# Mutating a minibinder against an Htaa domain-containing protein

Our target was an Htaa domain-containing protein from Actinomycetes.

Target sequence: MTFLLWPVKSSLLRYVSALPDGALSVEDGAEADPEAGVFAFPGDPEDPSGRRFRGDLRLRAHGGMLFVRVARPALETVDGGGLALTVLAPGEGETEERLVLAHLAERARTDGAVLYDARLSEPGAALFGGYYRPGEELDPLEVRQD

Starting binder: MKYRVNFSKFIGEFFVLEIDGKSLFMPVQDYTEEELRKYAREFLEEEAKDLKLNLTDEDIEELIEAFVEAKKKEQ

Predicted complex (target, then binder):
């Protein structure tokens, strides 16, 4: 089974953990891994490519003025041939739409794992409530086969 | 109602409530018991709304007591 292992942005998580109204939740098969310091998003069993993952991570502070959601992340090739991390985000009505959260660059490859650098995309910056600029460096993410 | 509340040292310090297939993380702060009860209530009400959990007022009171007990065991 494939896993996406990612802290998203450790400095943000530490900031939220120090706030009285900070909150974090994981569901849809995602788990926090305290030993590794990451969230683990399990591969979507209906996806043979190993590029789509289950999970819904939500992070909140400041009465909801800071709200970050990583839901059903996926690795996709975007126009121009680059690799991106996409997530579900609210669409109109009760629909959800995929959008690019971050652009990815392969940093390292080992037996059964690939590590990517991640940089926040322009639409991704909007999902982070405008607290980060497009191009902001996020924590590296890892795709691992177990 | 099935649930579990534990302490977790992760990227920060949290109490973790596991309920209805979800894990909800409330930051551990240097609270008095009175402050903990207040902030746990606010946390539970907001999380229940966001995650569409069907918690009665009695459920929330039970969960607040579970957070208080978890803090006592950490001391």

Every structure and binding outcome here was predicted by computer, not measured.

## L51F

We began in the binder's first helix, where Leu51 lay against the target's Arg58. Computed against the template, meaning the best design so far, L51F came out negative for binding.

The ring reached the target's Ser25 and Glu27 as well as Arg58, but binder Asp50 lost its salt bridge and hydrogen bond to that arginine. The added bulk may have disturbed its neighbor, and leucine stayed.

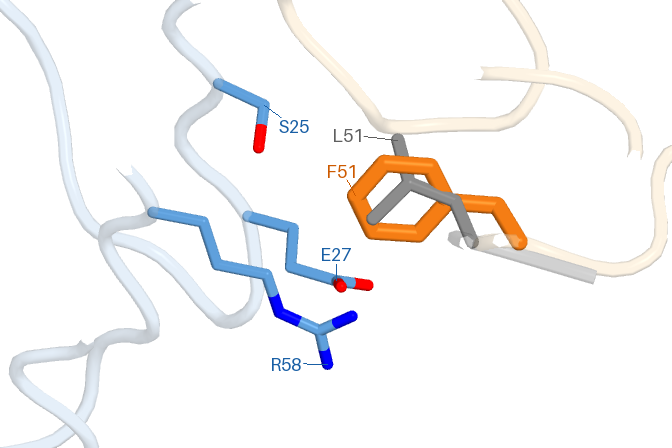
L51F with target Ser25, Glu27 and Arg58, the old side chain in gray, the new one in orange and the target's residues in blue. Dashes in these pictures mark polar contacts in a single prediction; the description keeps to bonds found in a majority of the models.

## S8T

Ser8, on the binder's first strand, only grazed the target's Pro34. S8T yielded a binder predicted to grip more firmly, and it became the template.

Threonine also just brushed Pro34, and binder Tyr39 lost touch with target Pro20, so the contacts did not explain the gain. Threonine's liking for strands may have helped.

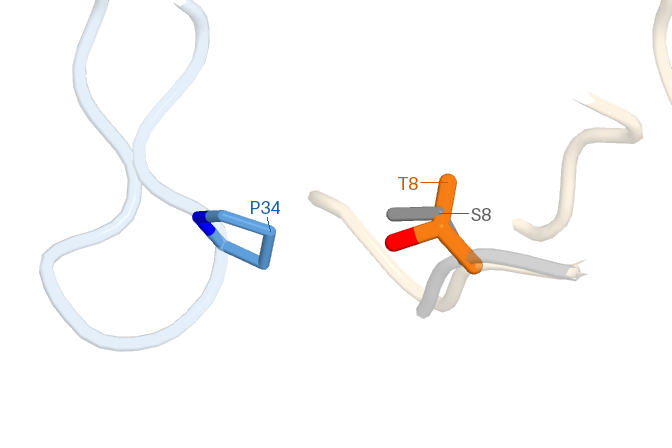
S8T beside target Pro34.

## E47Q

Back in the helix, Glu47 formed a salt bridge with the target's Arg60. For E47Q, the prediction was a gain of affinity, and we carried it forward.

Glutamine traded the bridge for a hydrogen bond to the backbone of target Leu24. An amide can donate to a backbone carbonyl, which a carboxylate cannot, and Arg60 still had other acidic partners, so the trade was probably cheap.

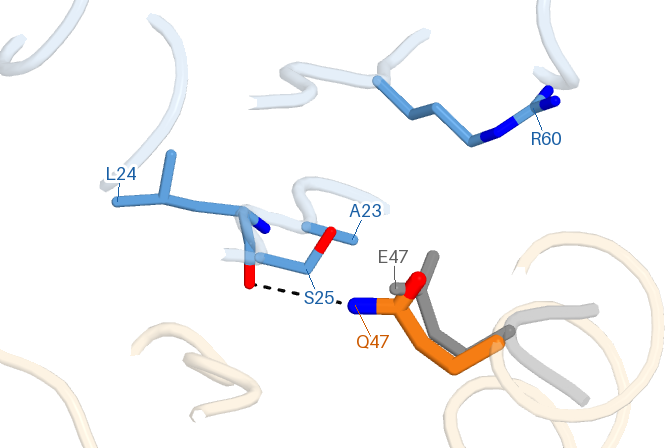
E47Q with target Ala23, Leu24, Ser25 and Arg60.

## F25L

Phe25, on the binder's third strand, paired backbone to backbone with target Leu24 and rested its ring on Leu24 and Ala32. The computed outcome of F25L was negative for binding, so the template stood.

Leucine kept the pairing and the Leu24 contact but fell short of Ala32. Other binder residues picked up contacts, apparently too little to replace the ring.

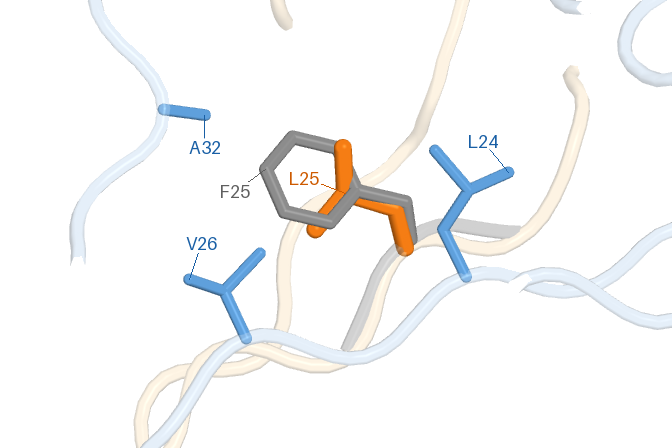
F25L with target Leu24, Val26 and Ala32.

## S23T

On the same strand, Ser23 made a backbone hydrogen bond with the target's Val26. S23T gave a binder expected to hold less firmly than the template, and it was set aside.

Threonine made the same bond, so the contacts offered no explanation.

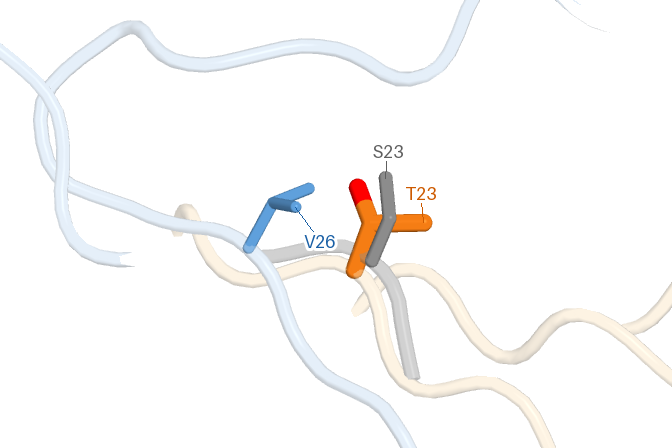
S23T beside target Val26.

## L24R

The binder's own Leu24, between those two positions, lightly touched the target's Leu24 and Ser25. The prediction for L24R was a large loss of affinity, and leucine remained.

The variant could not be placed reliably on the target. So little contact was at stake that I suspect the long, charged side chain upset the binder's own packing or the strand pairing.

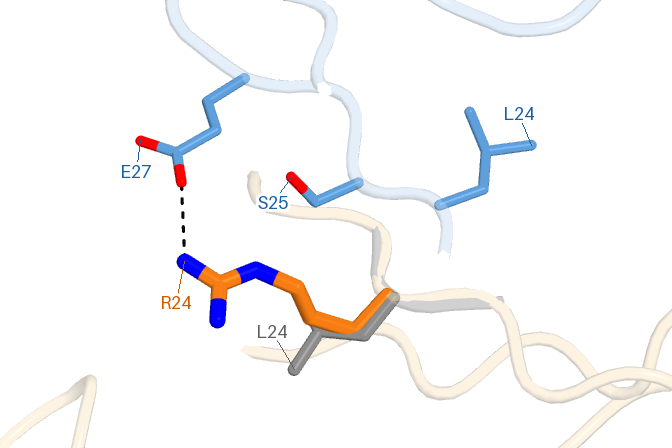
L24R with target Leu24, Ser25 and Glu27.

## I11E, Q29L and D50M

In the binder's loops, Ile11 touched target Ser10, Leu13, Arg14 and Gly37, while Gln29 hydrogen-bonded to the backbone of target Ser17 and Ala18. In the helix, Asp50 formed salt bridges with target Arg58 and Arg60 and a hydrogen bond to Arg58. Computed against the template, the trio was positive for binding, and all three were kept.

Glu11 gave up Gly37 but gained a salt bridge to Arg14. Leu29 settled against target Ala18 and Pro20, and Met50 against Arg58 and Phe67. A new charge pair and more nonpolar contact plausibly outweighed the lost polar bonds, though we cannot divide the credit.

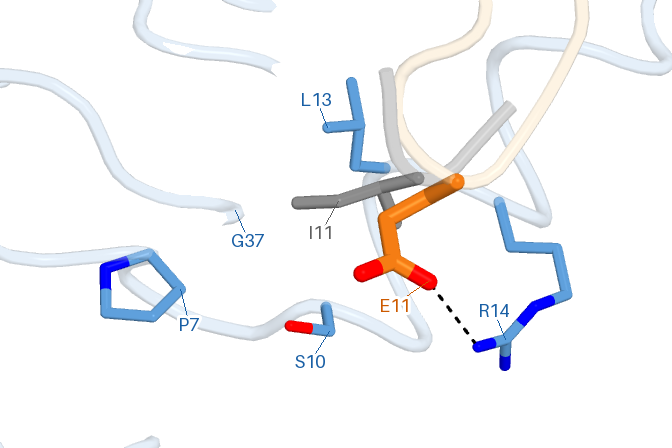
I11E with target Pro7, Ser10, Leu13, Arg14 and Gly37.

## F7T, Y39D and E46Y

Phe7, on the first strand, had no lasting target contact. In the helix, Tyr39 was again touching target Pro20, and Glu46 formed a salt bridge with target Arg60. These mutations yielded a binder predicted to grip about as firmly as the template, which stayed.

Thr7 remained out of contact, Asp39 only skimmed Pro20, and Tyr46 lay against target Ala23 and Arg60. Binder Met50 lost target Phe67. Gains and losses may have cancelled.

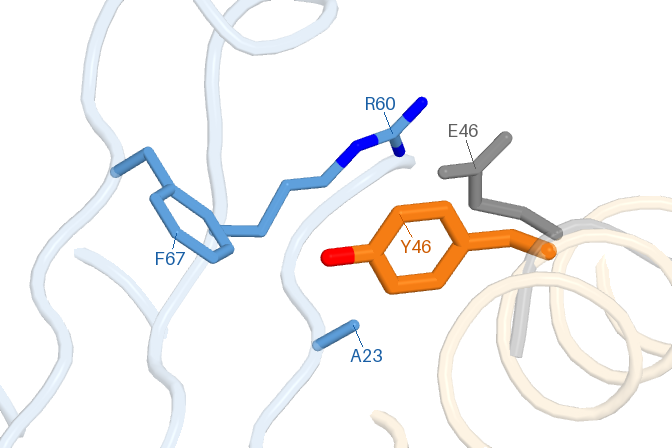
E46Y with target Ala23, Arg60 and Phe67.

## F10L, K22H, F25Q and E46Y

The binder's Phe10 reached from a loop to target Leu13, Ala32, Pro34, Gly37, Val38 and Phe39. Lys22 paired with target Glu27, Phe25 covered target Leu24 and Ala32, and Glu46 paired with target Arg60. Here the predicted outcome was a steep loss of affinity, and nothing was kept.

No trustworthy binding mode emerged. Removing two aromatic rings and two salt bridges together was probably too much, but no single mutation could be blamed.

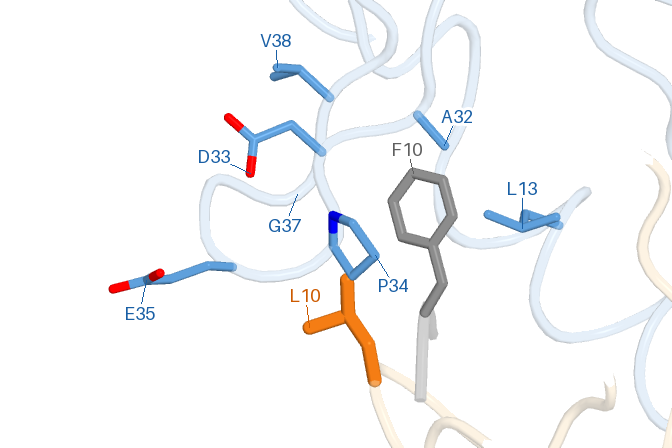
F10L, with the variant laid onto the earlier design's pose, among target Leu13, Ala32, Asp33, Pro34, Glu35, Gly37 and Val38.

## S23T on the updated template

Binder Ser23 still made its backbone bond to target Val26. Computed against this template, S23T was flat for binding, and serine stayed.

The bond survived, while binder Thr8 gained contact with target Pro34 and binder Leu24 lost target Ser25. The earlier penalty seems to have depended on the surrounding sequence.

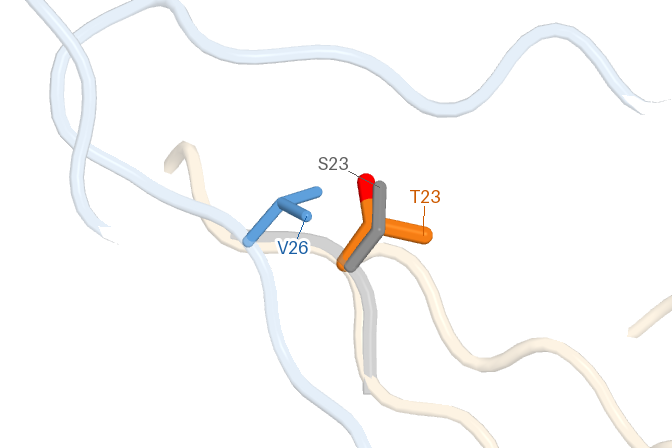
S23T next to target Val26.

## F14W, S23T and F25L

Phe14, on the binder's second strand, touched target Leu13 and Ser17. Ser23 and Phe25 paired with the target strand at Val26 and Leu24, and Phe25 also reached Ala32. The resulting binder was expected to hold about as firmly as the template and did not replace it.

Trp14 left Leu13 but spread across target Val16, Ser17 and Leu24. Thr23 added contact with Val26, and Leu25 again missed Ala32. The larger ring at 14 may have made up for the smaller residue at 25.

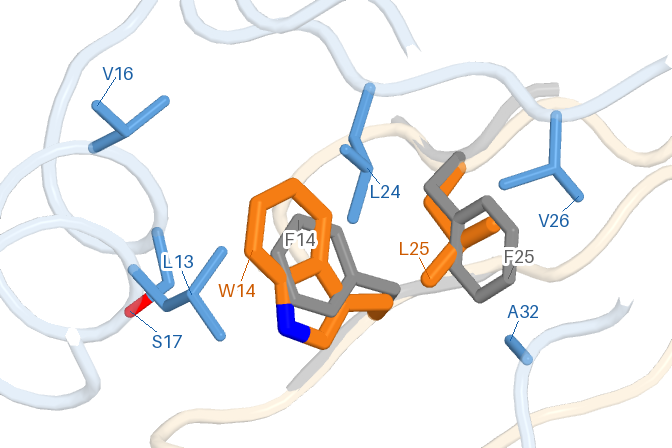
F25L and F14W with target Leu13, Val16, Ser17, Leu24, Val26 and Ala32.

## F25L on the updated template

Next, the binder's Phe25, still against target Leu24 and Ala32, was changed alone. F25L brought a predicted loss of affinity and was dropped.

Ala32 was again out of reach, and binder Met50 lost target Phe67. This supported the idea that the companion mutations had masked a cost in the previous variant.

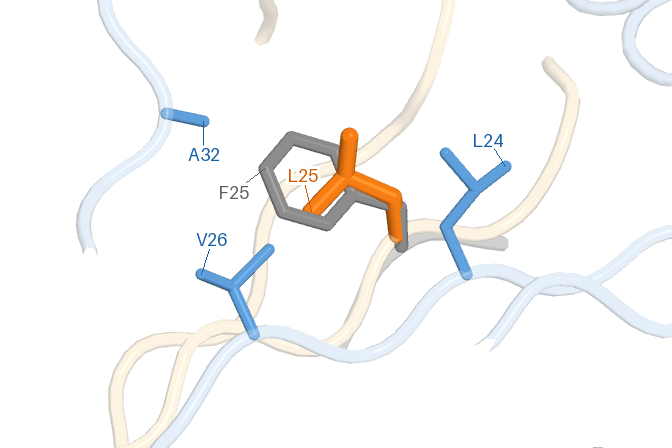
F25L among target Leu24, Val26 and Ala32.

## E11T, E13T, F25I and L51H

Binder Glu11 touched target Ser10 and Leu13 and formed a salt bridge with Arg14, while Glu13, on the second strand, grazed target Ser17. Phe25 covered target Leu24 and Ala32, and Leu51 met target Arg58. The computed outcome was strongly negative for binding, leaving the template in place.

Thr11 lost the bridge and Ser10, Thr13 made no stable contact, and both Ile25 and binder Phe10 missed Ala32. His51 hydrogen-bonded to target Ser25 and Glu27, but such bonds compete with water and probably could not repay those losses.

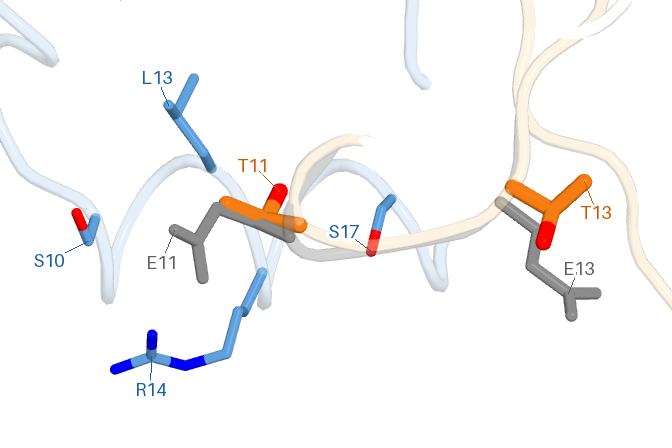
E11T and E13T with target Ser10, Leu13, Arg14 and Ser17.

## F14W, S23T, Y39F and E46Y

On the binder's strands, Phe14 touched target Leu13 and Ser17, and Ser23 paired with target Val26. In the helix, Tyr39 met target Pro20, and Glu46 paired with target Arg60. This set yielded a binder predicted to grip more firmly, our new template.

Trp14 now spanned target Leu13, Val16, Ser17 and Leu24. Thr23 and Phe39 kept their predecessors' contacts, while Tyr46 exchanged the salt bridge for contact with both Ala23 and Arg60. Binder Glu11 gained a backbone hydrogen bond to Ser17. Wider aromatic coverage, with Phe25 intact, is a plausible cause, though no mutation's share was isolated.

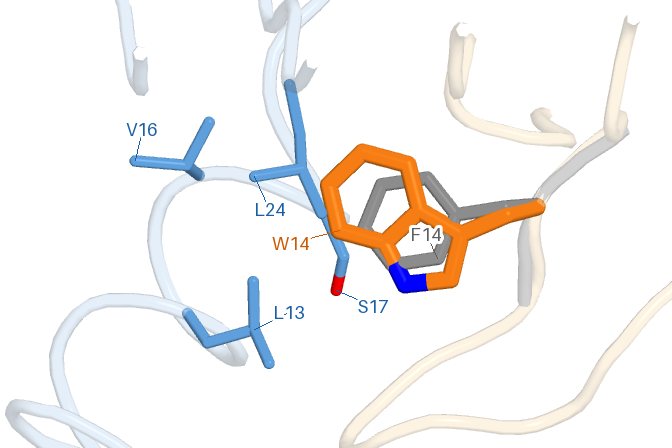
F14W with target Leu13, Val16, Ser17 and Leu24.

## F10I, E11A and P27F

Binder Phe10 sat among target Leu13, Ala32, Pro34 and Gly37 to Phe39. Glu11 bonded with target Arg14 and Ser17, and Pro27, on the third strand, lay against target Ser17 and Gly22. The prediction was a large loss of affinity, and the variant was discarded.

It had no dependable position on the target. Weakening the loop while putting a bulky ring in proline's place could have spoiled the fit in several ways.

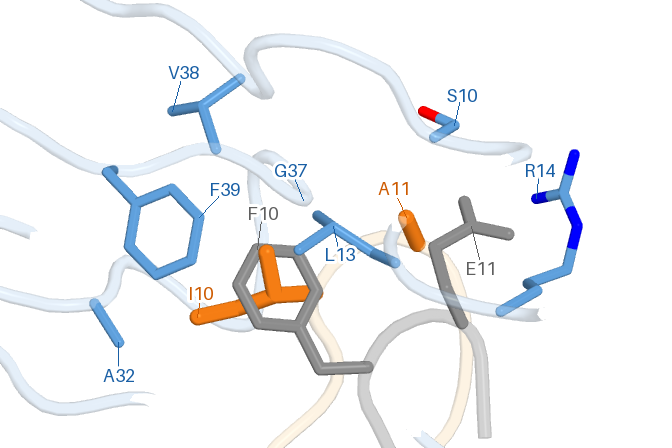
F10I and E11A with target Ser10, Leu13, Arg14, Ala32, Gly37, Val38 and Phe39.

## M50E

In the binder's helix, Met50 lay against target Arg58 and Phe67. Computed against the template, M50E was flat for binding, so methionine stayed.

Glutamate kept both contacts and added a salt bridge to Arg58. The cost of taking its charge out of water may have offset that bridge.

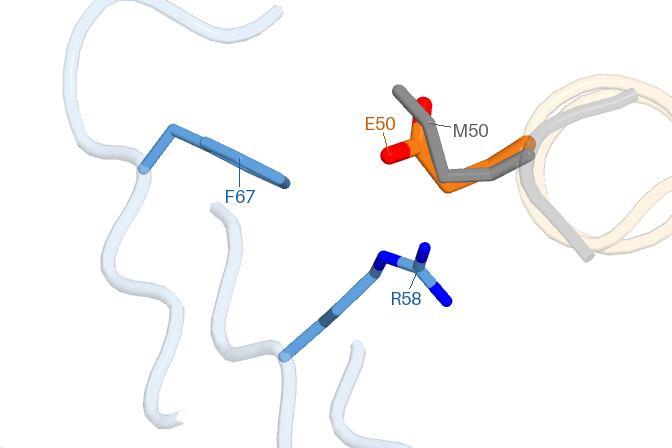
M50E with target Arg58 and Phe67.

## F10S

The binder's Phe10 still nestled among target Leu13, Ala32, Pro34, Gly37, Val38 and Phe39. F10S gave a binder predicted to hold less firmly, and phenylalanine was retained.

Serine only brushed Pro34 and Gly37. Binder Thr8 also lost Pro34, and Glu11 lost its close contact with target Arg14 and its bond to Ser17. The ring probably both filled this site and steadied its neighbors.

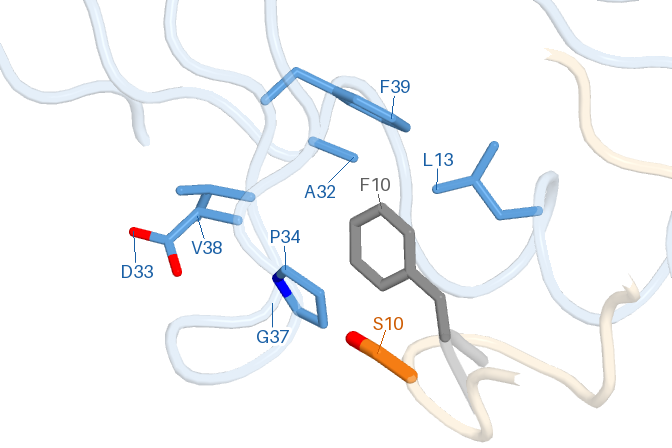
F10S with target Leu13, Ala32, Asp33, Pro34, Gly37, Val38 and Phe39.

## What this target wants from a binder

The best design was the template formed by F14W, S23T, Y39F and E46Y, which also carried S8T, E47Q, I11E, Q29L and D50M. It was predicted to bind far better than the start, with a confidently modelled interface.

Final binder: MKYRVNFTKFEGEWFVLEIDGKTLFMPVLDYTEEELRKFAREFLEYQAKMLKLNLTDEDIEELIEAFVEAKKKEQ

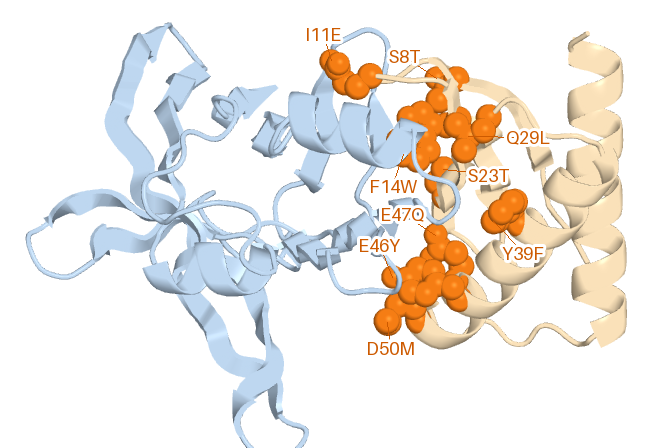
The final complex, with the target in pale blue, the binder in pale orange and the side chains that differ from the start as orange spheres.

The predictions favored a binder strand paired with target Leu24 and Val26 through positions 25 and 23, with aromatic rings around it. Phe10 filled the site between target Leu13 and Phe39, and Phe25 reached target Ala32. Each had support from single mutations.

They also favored Thr8 and a neutral Gln47, although the latter's bond to the target backbone came and went. Glu11 facing target Arg14, Trp14 over the target helix, Leu29 and Phe39 at target Pro20, and Tyr46 against target Arg60 were favored only in groups. Position 50 accepted either methionine or glutamate, long enough to reach target Phe67. Lys22 and Pro27 kept their contacts but were never changed alone.

The predictions argued against shrinking the rings at binder positions 10 and 25, putting arginine at 24, or enlarging Leu51 to phenylalanine. Nor did they reward salt bridges for their own sake: around target Arg58 and Arg60, uncharged side chains that fitted the surface were predicted to serve at least as well.